Student: A methionine on a loop of the target, a SnoaL-like polyketide cyclase from unclassified Chloroflexota, touches several residues of my nanobody.

The target sequence is: MSGEENKALVRRYLDAISGKPKPTSILDQFLSDEILKRHIAETEFGFPNYEIIAEEMLADGDKVMVKVLIRGVHRGNFMGIPATGKQIEALGALIYTITNGKISDHWMLADSMTMMQQLGVIPVQEA

The starting nanobody is: EVQLVESGGGVVQPGGSLRLSCVASRIIFDLAIMAWYRQTPGNQRDWLATIFPGGYTGYADSVKGRFTVSRDNAKNTVYLQMNSLRPEDTALYYCRDMENGYWGQGTLVTVSS

Co-folded model of the target and the binder:
Amino acid sequence: MSGEENKALVRRYLDAISGKPKPTSILDQFLSDEILKRHIAETEFGFPNYEIIAEEMLADGDKVMVKVLIRGVHRGNFMGIPATGKQIEALGALIYTITNGKISDHWMLADSMTMMQQLGVIPVQEA
Amino acid sequence: EVQLVESGGGVVQPGGSLRLSCVASRIIFDLAIMAWYRQTPGNQRDWLATIFPGGYTGYADSVKGRFTVSRDNAKNTVYLQMNSLRPEDTALYYCRDMENGYWGQGTLVTVSS
């Protein structure tokens, strides 16, 4: 697929899940990446209907890189942190690999320090 | 490619201690959220402990007070100190990179008299 087709796929995928329930039936339409599906389910449990908003998107070959804004409210256990009721808003980056019209692999990095500060599990240094 | 290699498993008597290690490569370890899981035959992998950038830790109730997770960022290594071991702690122990979902191949801990 072309870079434009790959970006369009990723945009449709993010539009289908951002701010919405993320059932397996929806994820299977876009993803063959089983590790990513598990990550999404775990994150959705911690932050029901969390948003993942594309701010910039670049494509080269079978890869799409996305700068994302992640937002949600912490209402379930997340990575061992019991629900705090607090909101998160943090930047992240993903590189998606596209194979046969589906996302087949990923790399991601999220601003976990900002998230932990927002959840109140590490202190924020005051100015 | 990311690689997580667990070590330190073995056979120990009830009440004994073991320290597990997990060496990570090809990740930005200082920013990684690392966790320990264990698996008994026929069951899903159970979460045990998580350690975050900055040092926050969380534990499953079944191991709280007996297990301690720690990290050494200079060595790209996460540890699980297991004290007061019980026969029910017998399992294959895995480390995991929580953000990207990578797993190690596991290290076996057997607690028996």
């Amino acid at each position: 697929m072309s870079g434009e087709e790959n970006k369009a796929l990723v945009r449709r995928y993010l539009d289908a899940i951002s701010g919405k329930p993320k059932p397996t039936s929806i994820l299977d339409q876009f993803l063959s990446d089983e590790i990513l599906k598990r990550h999404i389910a775990e994150t959705e449990f911690g932050f029901p209907n969390y948003e993942i908003i594309a701010e910039e998107m670049l494509a080269d070959g079978d890869k799409v890189m996305v700068k994302v804004l992640i937002r949600g409210v912490h209402r379930g256990n997340f990575m061992g942190i019991p629900a705090t009721g607090k909101q998160i808003e943090a930047l992240g980056a993903l590189i998606y690999t596209i194979t046969n019209g589906k996302i087949s692999d990923h790399w991601m990095l999220a601003d976990s320090m900002t998230m932990m500060q927002q959840l109140g599990v590490i202190p924020v240094q005051e100015a | 490619e990311v690689q997580l290699v667990e070590s330190g498993g073995g056979v120990v008597q009830p009440g004994g201690s073991l320290r597990l290690s997990c060496v990570a490569s090809r990740i930005i370890f200082d920013l990684a959220i690392m966790a320990w899981y264990r698996q008994t035959p026929g069951n899903q992998r159970d979460w045990l402990a998580t350690i975050f950038p900055g040092g926050y830790t969380g534990y499953a109730d079944s191991v709280k007070g007996r297990f301690t997770v720690s990290r050494d960022n200079a060595k790209n290594t996460v540890y699980l100190q297991m004290n007061s071991l019980r026969p029910e702690d017998t399992a294959l122990y895995y480390c995991r990179d929580m953000e990207n979902g990578y797993w190690g191949q596991g290290t076996l801990v057997t607690v028996s008299s």

What surrounds that methionine?

Tutor: Target Met79 shares its loop with Gly80 and Ile81. The site also includes a strand from Asp105 to Ala110 and helices bearing His39, Glu42 and Met116. All structures and binding outcomes here are computed, not measured. Nanobody numbering is sequential, mutations are always the nanobody's, and each round is compared with the parent sequence, the best so far.

Student: What does p.Tyr56Arg + p.Glu99Leu do?

Tutor: Predicted affinity is much lower. In the parent, CDR2's Tyr56 rests on target Ile81 and Val121, and CDR3's Glu99 hydrogen-bonds to the backbone of target Ala110. The variant has no reliable pose, but arginine plausibly suits that greasy patch poorly, and leucine's side chain cannot hydrogen-bond.

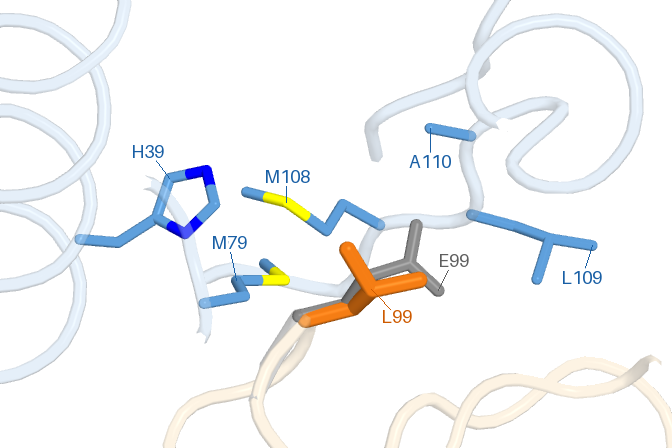
p.Glu99Leu is overlaid on the parent pose near target Leu109 and Ala110, with the old side chain gray, the new orange and target residues blue. Each close-up shows one of several predicted models, with close polar atoms joined by dashes; the text goes by what most predictions agree on, which may be fewer bonds.

Student: And p.Glu99Ile + p.Asn100His?

Tutor: It is far less likely to bind, by the model, and its placement is uncertain. Both original CDR3 side chains hydrogen-bond to the target strand's backbone, Asn100 at Met108, so that anchoring may be lost.

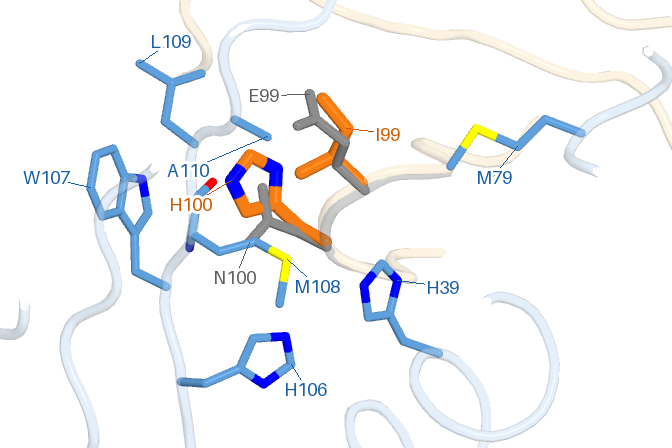
p.Glu99Ile + p.Asn100His is overlaid on the parent pose beside target Met108 and Ala110.

Student: What about p.Leu31Gly + p.Asn100Lys?

Tutor: Predicted affinity is lower, again without a trustworthy pose. Glycine removes the CDR1 side chain that lies against target Leu109, while lysine probably cannot copy Asn100's short backbone bond.

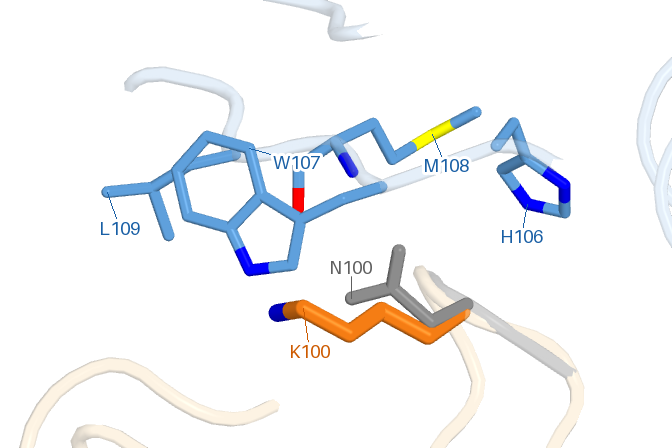
p.Asn100Lys is overlaid on the parent pose near target Trp107 and Met108.

Student: How does p.Gly54His + p.Glu99Trp fare?

Tutor: It is more likely to bind, by the model, and becomes the parent sequence. Trp99 trades the Ala110 bond for packing against target His39, Met79, Met108, Ala110 and Ser112. In CDR2, His54 leans on target Met113, which glycine only grazed. Asn100 stops packing against Met108 but keeps its bond. The broad indole probably fills a largely nonpolar hollow, though either mutation could contribute.

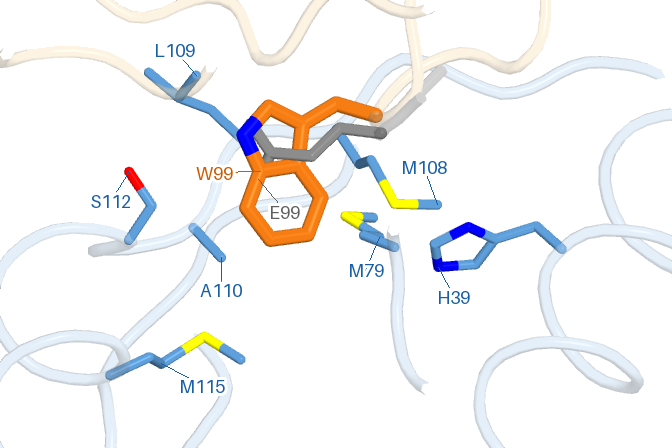
p.Glu99Trp is shown among target His39, Met79, Met108 and Ala110.

Student: And p.Pro53Tyr + p.Asn100Arg?

Tutor: Predicted affinity falls sharply, and no pose is dependable. CDR2's Pro53 only brushes target Ser112 and Met116, perhaps leaving little room for tyrosine. Arginine may also disrupt Asn100's fit along target His106, Trp107 and Met108.

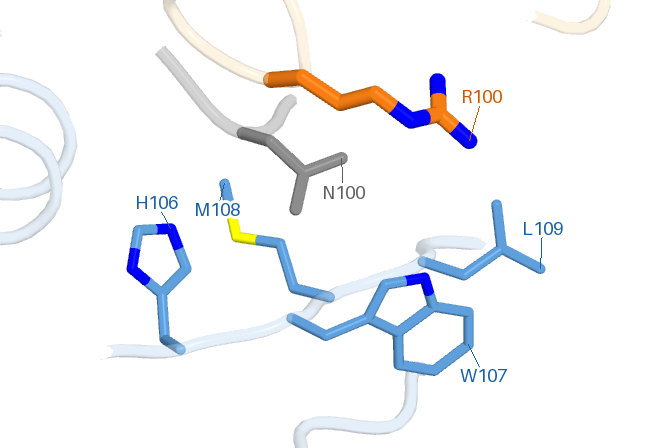
p.Asn100Arg is shown beside target His106, Trp107 and Met108.

Student: What happens with p.Met98Ile + p.Gly101Trp?

Tutor: This pair is much less likely to bind, by the model, which cannot place it with confidence. In the parent's CDR3, Met98 meets target Met79 and Gly101 skims target Ile35. A branched side chain and a bulky ring may distort that loop.

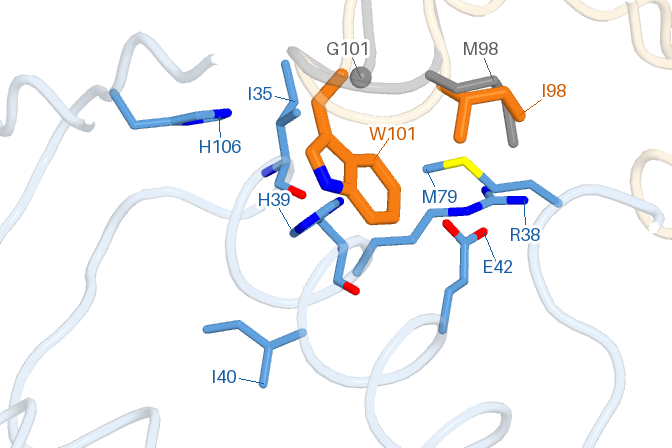
p.Met98Ile + p.Gly101Trp is overlaid on the parent pose near target Ile35, Arg38 and Met79.

Student: And p.Thr50Ile + p.His54Met?

Tutor: Predicted affinity is lower. At CDR2 position 50, isoleucine still touches target Met79 but lacks the hydroxyl that bonded to its backbone. Met54 keeps the contact with target Met113, so the missing bond is the likelier cause.

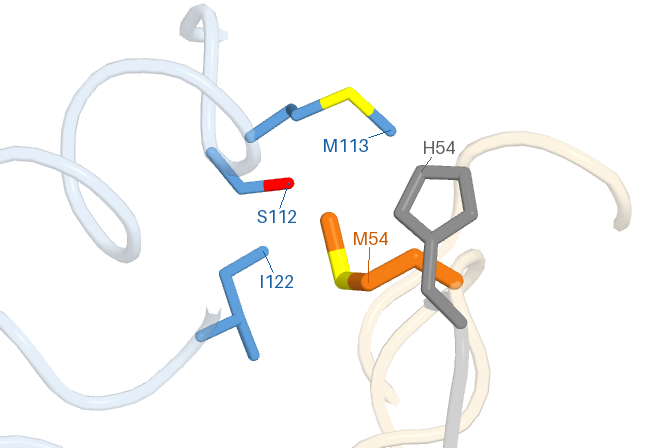
p.His54Met is shown near target Met113 and Ile122.

Student: What of p.Tyr56Gly + p.Tyr102Phe?

Tutor: By the model, it is far less likely to bind. Gly56 abandons tyrosine's packing on target Ile81, Met116 and Val121. In CDR3, Phe102 lacks the hydroxyl that bonded to target Asp105 and hardly reaches Ile35. Both losses may matter.

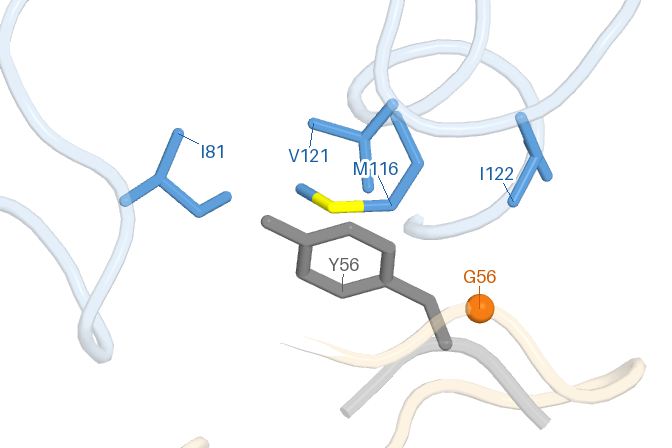
p.Tyr56Gly is shown with target Ile81, Met116 and Val121.

Student: How about p.Pro53Val + p.Gly58Val?

Tutor: Predicted affinity is higher, and both mutations join the parent sequence. CDR2's Val58 settles against target Gly80, which glycine scarcely reached, while Val53 only brushes Ser112. Tyr102 gains packing and a backbone bond at target His106, although Asn100 leaves Trp107. Valine may suit Gly80 because a residue without a side chain allows close approach.

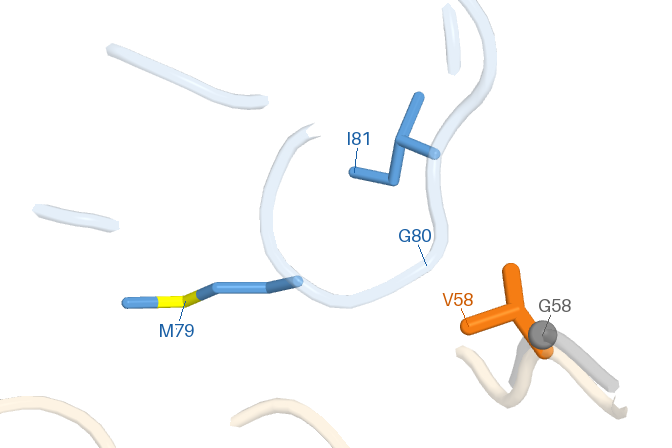
p.Gly58Val is shown beside target Met79, Gly80 and Ile81.

Student: And p.Phe52Tyr + p.Tyr102Asn?

Tutor: Predicted affinity is much lower. CDR2's Phe52 packs against target Met79, Ile81 and Met116. Tyrosine keeps the last two and bonds to Met79's backbone, but both it and Thr50 lose their packing on Met79. Asn102, perhaps too short, loses the bonds to target Asp105 and His106. Asn100 regaining Trp107 does not compensate.

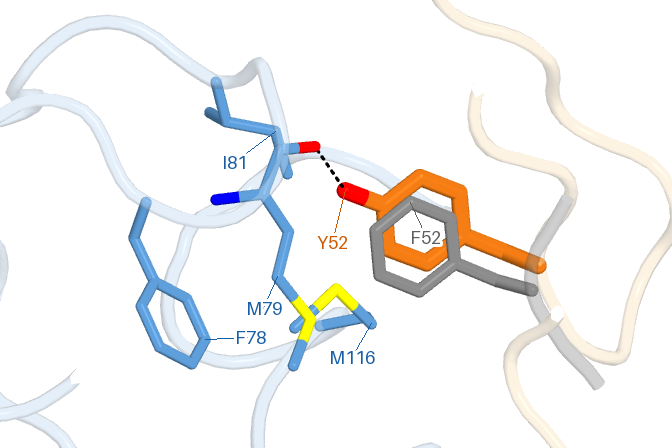
p.Phe52Tyr is shown among target Met79, Ile81 and Met116.

Student: What does p.Arg96Pro + p.Trp99Gln do?

Tutor: It is much less likely to bind, by the model. Proline removes CDR3's salt bridge to target Glu42. Gln99 touches target Leu109 and bonds to Ala110's backbone, probably a poor exchange for tryptophan's extensive packing.

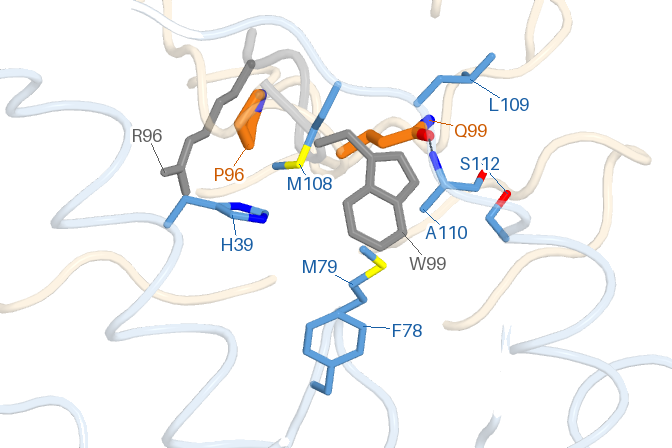
p.Arg96Pro + p.Trp99Gln is shown with target His39, Met79, Leu109 and Ala110.

Student: And p.Thr50Asn + p.Tyr102Phe?

Tutor: Predicted affinity drops. Asn50 preserves both the bond and the packing at target Met79. Phe102 loses all stable contact, including the bonds to target Asp105 and His106, and Asn100's backbone lets go of His106. That points toward the missing tyrosine hydroxyl, without proving it.

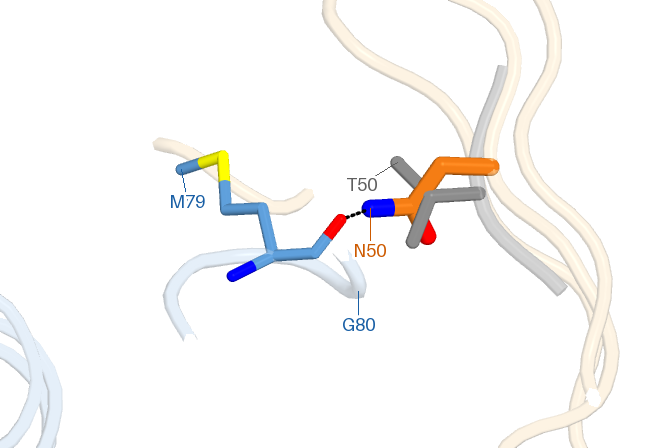
p.Thr50Asn is shown beside target Met79 and Gly80.

Student: What about p.Phe52Val + p.Gly101Tyr?

Tutor: The model makes it far less likely to bind. Val52 retains only target Met116, while Tyr101 meets target Arg38. Thr50, Val58 and Trp99 lose packing on Met79, Gly80 and Met108 respectively, suggesting that the smaller core residue or the added ring shifts the interface.

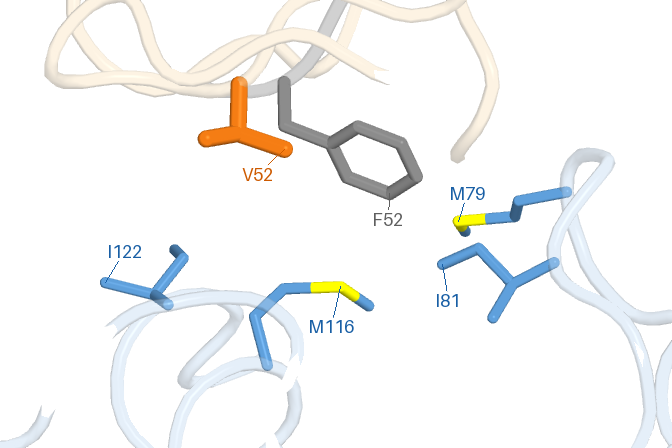
p.Phe52Val is shown near target Met79, Ile81 and Met116.

Student: And p.Ile28Asp + p.Ile33Val?

Tutor: Predicted affinity is higher, so this becomes the parent sequence. Both lie in CDR1. Asp28, like isoleucine, only skims target Trp107 and Leu109, and Val33 keeps Met79 but releases Ser112. These contacts do not explain the gain.

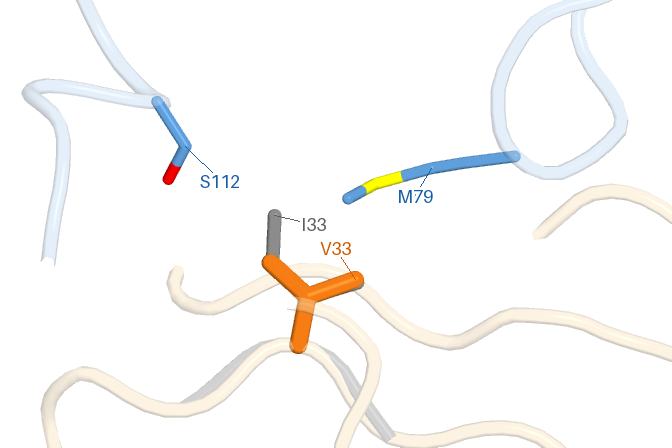
p.Ile33Val is shown with target Met79 and Ser112.

Student: How does p.His54Val + p.Asn100Phe fare?

Tutor: It is much less likely to bind, by the model. Val54 keeps target Met113 and adds Ile122. Phe100 lies against target Trp107 but loses the bonds to His106 and Met108, and Trp99 slips off target Phe78. Packing seems a poor substitute for those strand bonds.

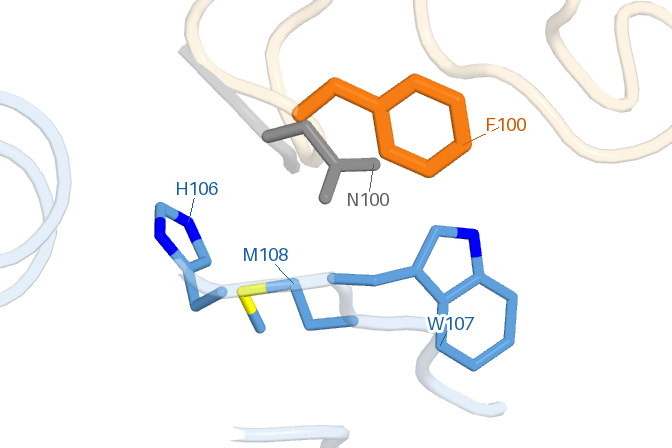
p.Asn100Phe is shown along target His106, Trp107 and Met108.

Student: And p.Asp28Ile + p.His54Asp?

Tutor: Predicted affinity is lower. The restored Ile28 only grazes target Leu109, while Asp54 moves from target Met113 to Ile122. A carboxylate may be unwelcome on that nonpolar surface, though the reversion could also cost something.

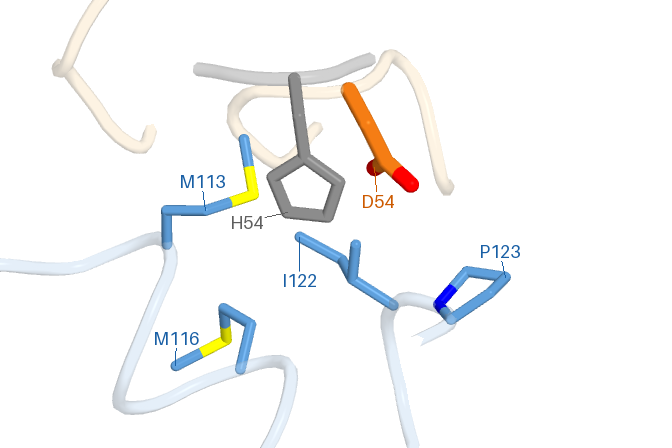
p.His54Asp is shown near target Met113 and Ile122.

Student: What happens with p.Phe52Leu + p.Val53Asn?

Tutor: Predicted affinity falls a long way. Leu52 exchanges phenylalanine's three hydrophobic partners for target Ser112, which Asn53 merely brushes. Val33 and Thr50 lose packing on target Met79 and Val58 on Gly80, although framework Trp47 now reaches Met79. The ring may hold this cluster together.

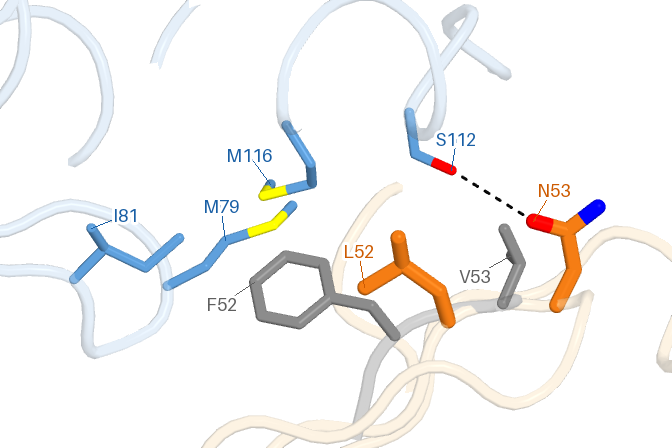
p.Phe52Leu + p.Val53Asn is shown with target Met79, Ile81, Ser112 and Met116.

Student: And p.Tyr56Trp + p.Trp99Leu?

Tutor: It is far less likely to bind, by the model. Trp56 moves from target Val121 and Ile122 to Met116. Leu99 leaves the hollow for target Pro82, and Val33 loses Met79. The nanobody appears to dock differently, so hydrophobicity alone may not suffice at position 99.

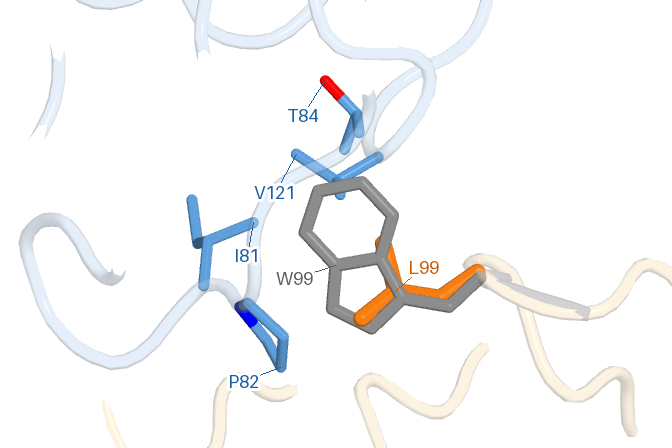
p.Trp99Leu is shown near target Ile81 and Pro82, with the parent nanobody overlaid on the new pose.

Student: Which design comes out best?

Tutor: The one carrying p.Ile28Asp + p.Ile33Val + p.Pro53Val + p.Gly54His + p.Gly58Val + p.Glu99Trp. Its predicted affinity is much higher than the starting nanobody's, and its interface is modelled with confidence.

Its sequence is: EVQLVESGGGVVQPGGSLRLSCVASRIDFDLAVMAWYRQTPGNQRDWLATIFVHGYTVYADSVKGRFTVSRDNAKNTVYLQMNSLRPEDTALYYCRDMWNGYWGQGTLVTVSS

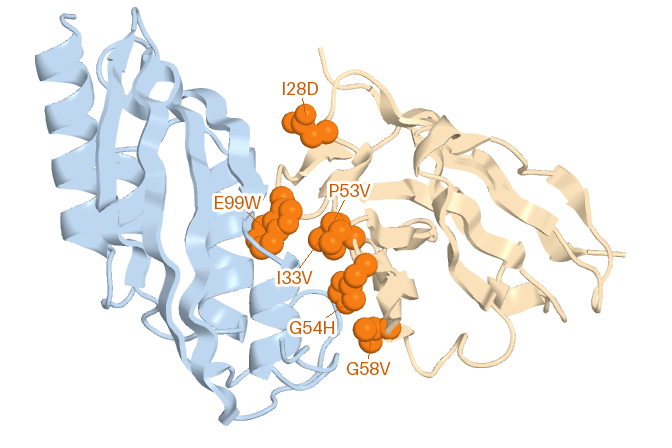
The final complex has the target in pale blue, the nanobody in pale orange and side chains that differ from the start as orange spheres.

Student: So what does this target want from a binder?

Tutor: Mutations came in pairs, so individual roles are inferred. The predictions favor enclosing target Met79 with nanobody Val33, Thr50, Phe52, Met98 and Trp99. Position 99 seems to need a large aromatic for the hollow by target His39, Met108 and Ala110, and position 52 a plain phenyl ring. Around them, Trp47 and Val58 cover target Gly80, Tyr56 covers Val121 and Ile122, His54 meets Met113, and Leu31 meets Leu109.

They also favor a few polar anchors: a hydrogen-bonding side chain at 50 for Met79's backbone, Asn100 for the target strand, and Arg96 for target Glu42. Tyrosine is preferred at 102, although the final model shows it only packing on target Ile35. The predictions argue against shrinking the aromatics at 52, 56 and 99, replacing Asn100, putting a large ring at 101, or bringing charge onto the nonpolar patches beside 54 and 56.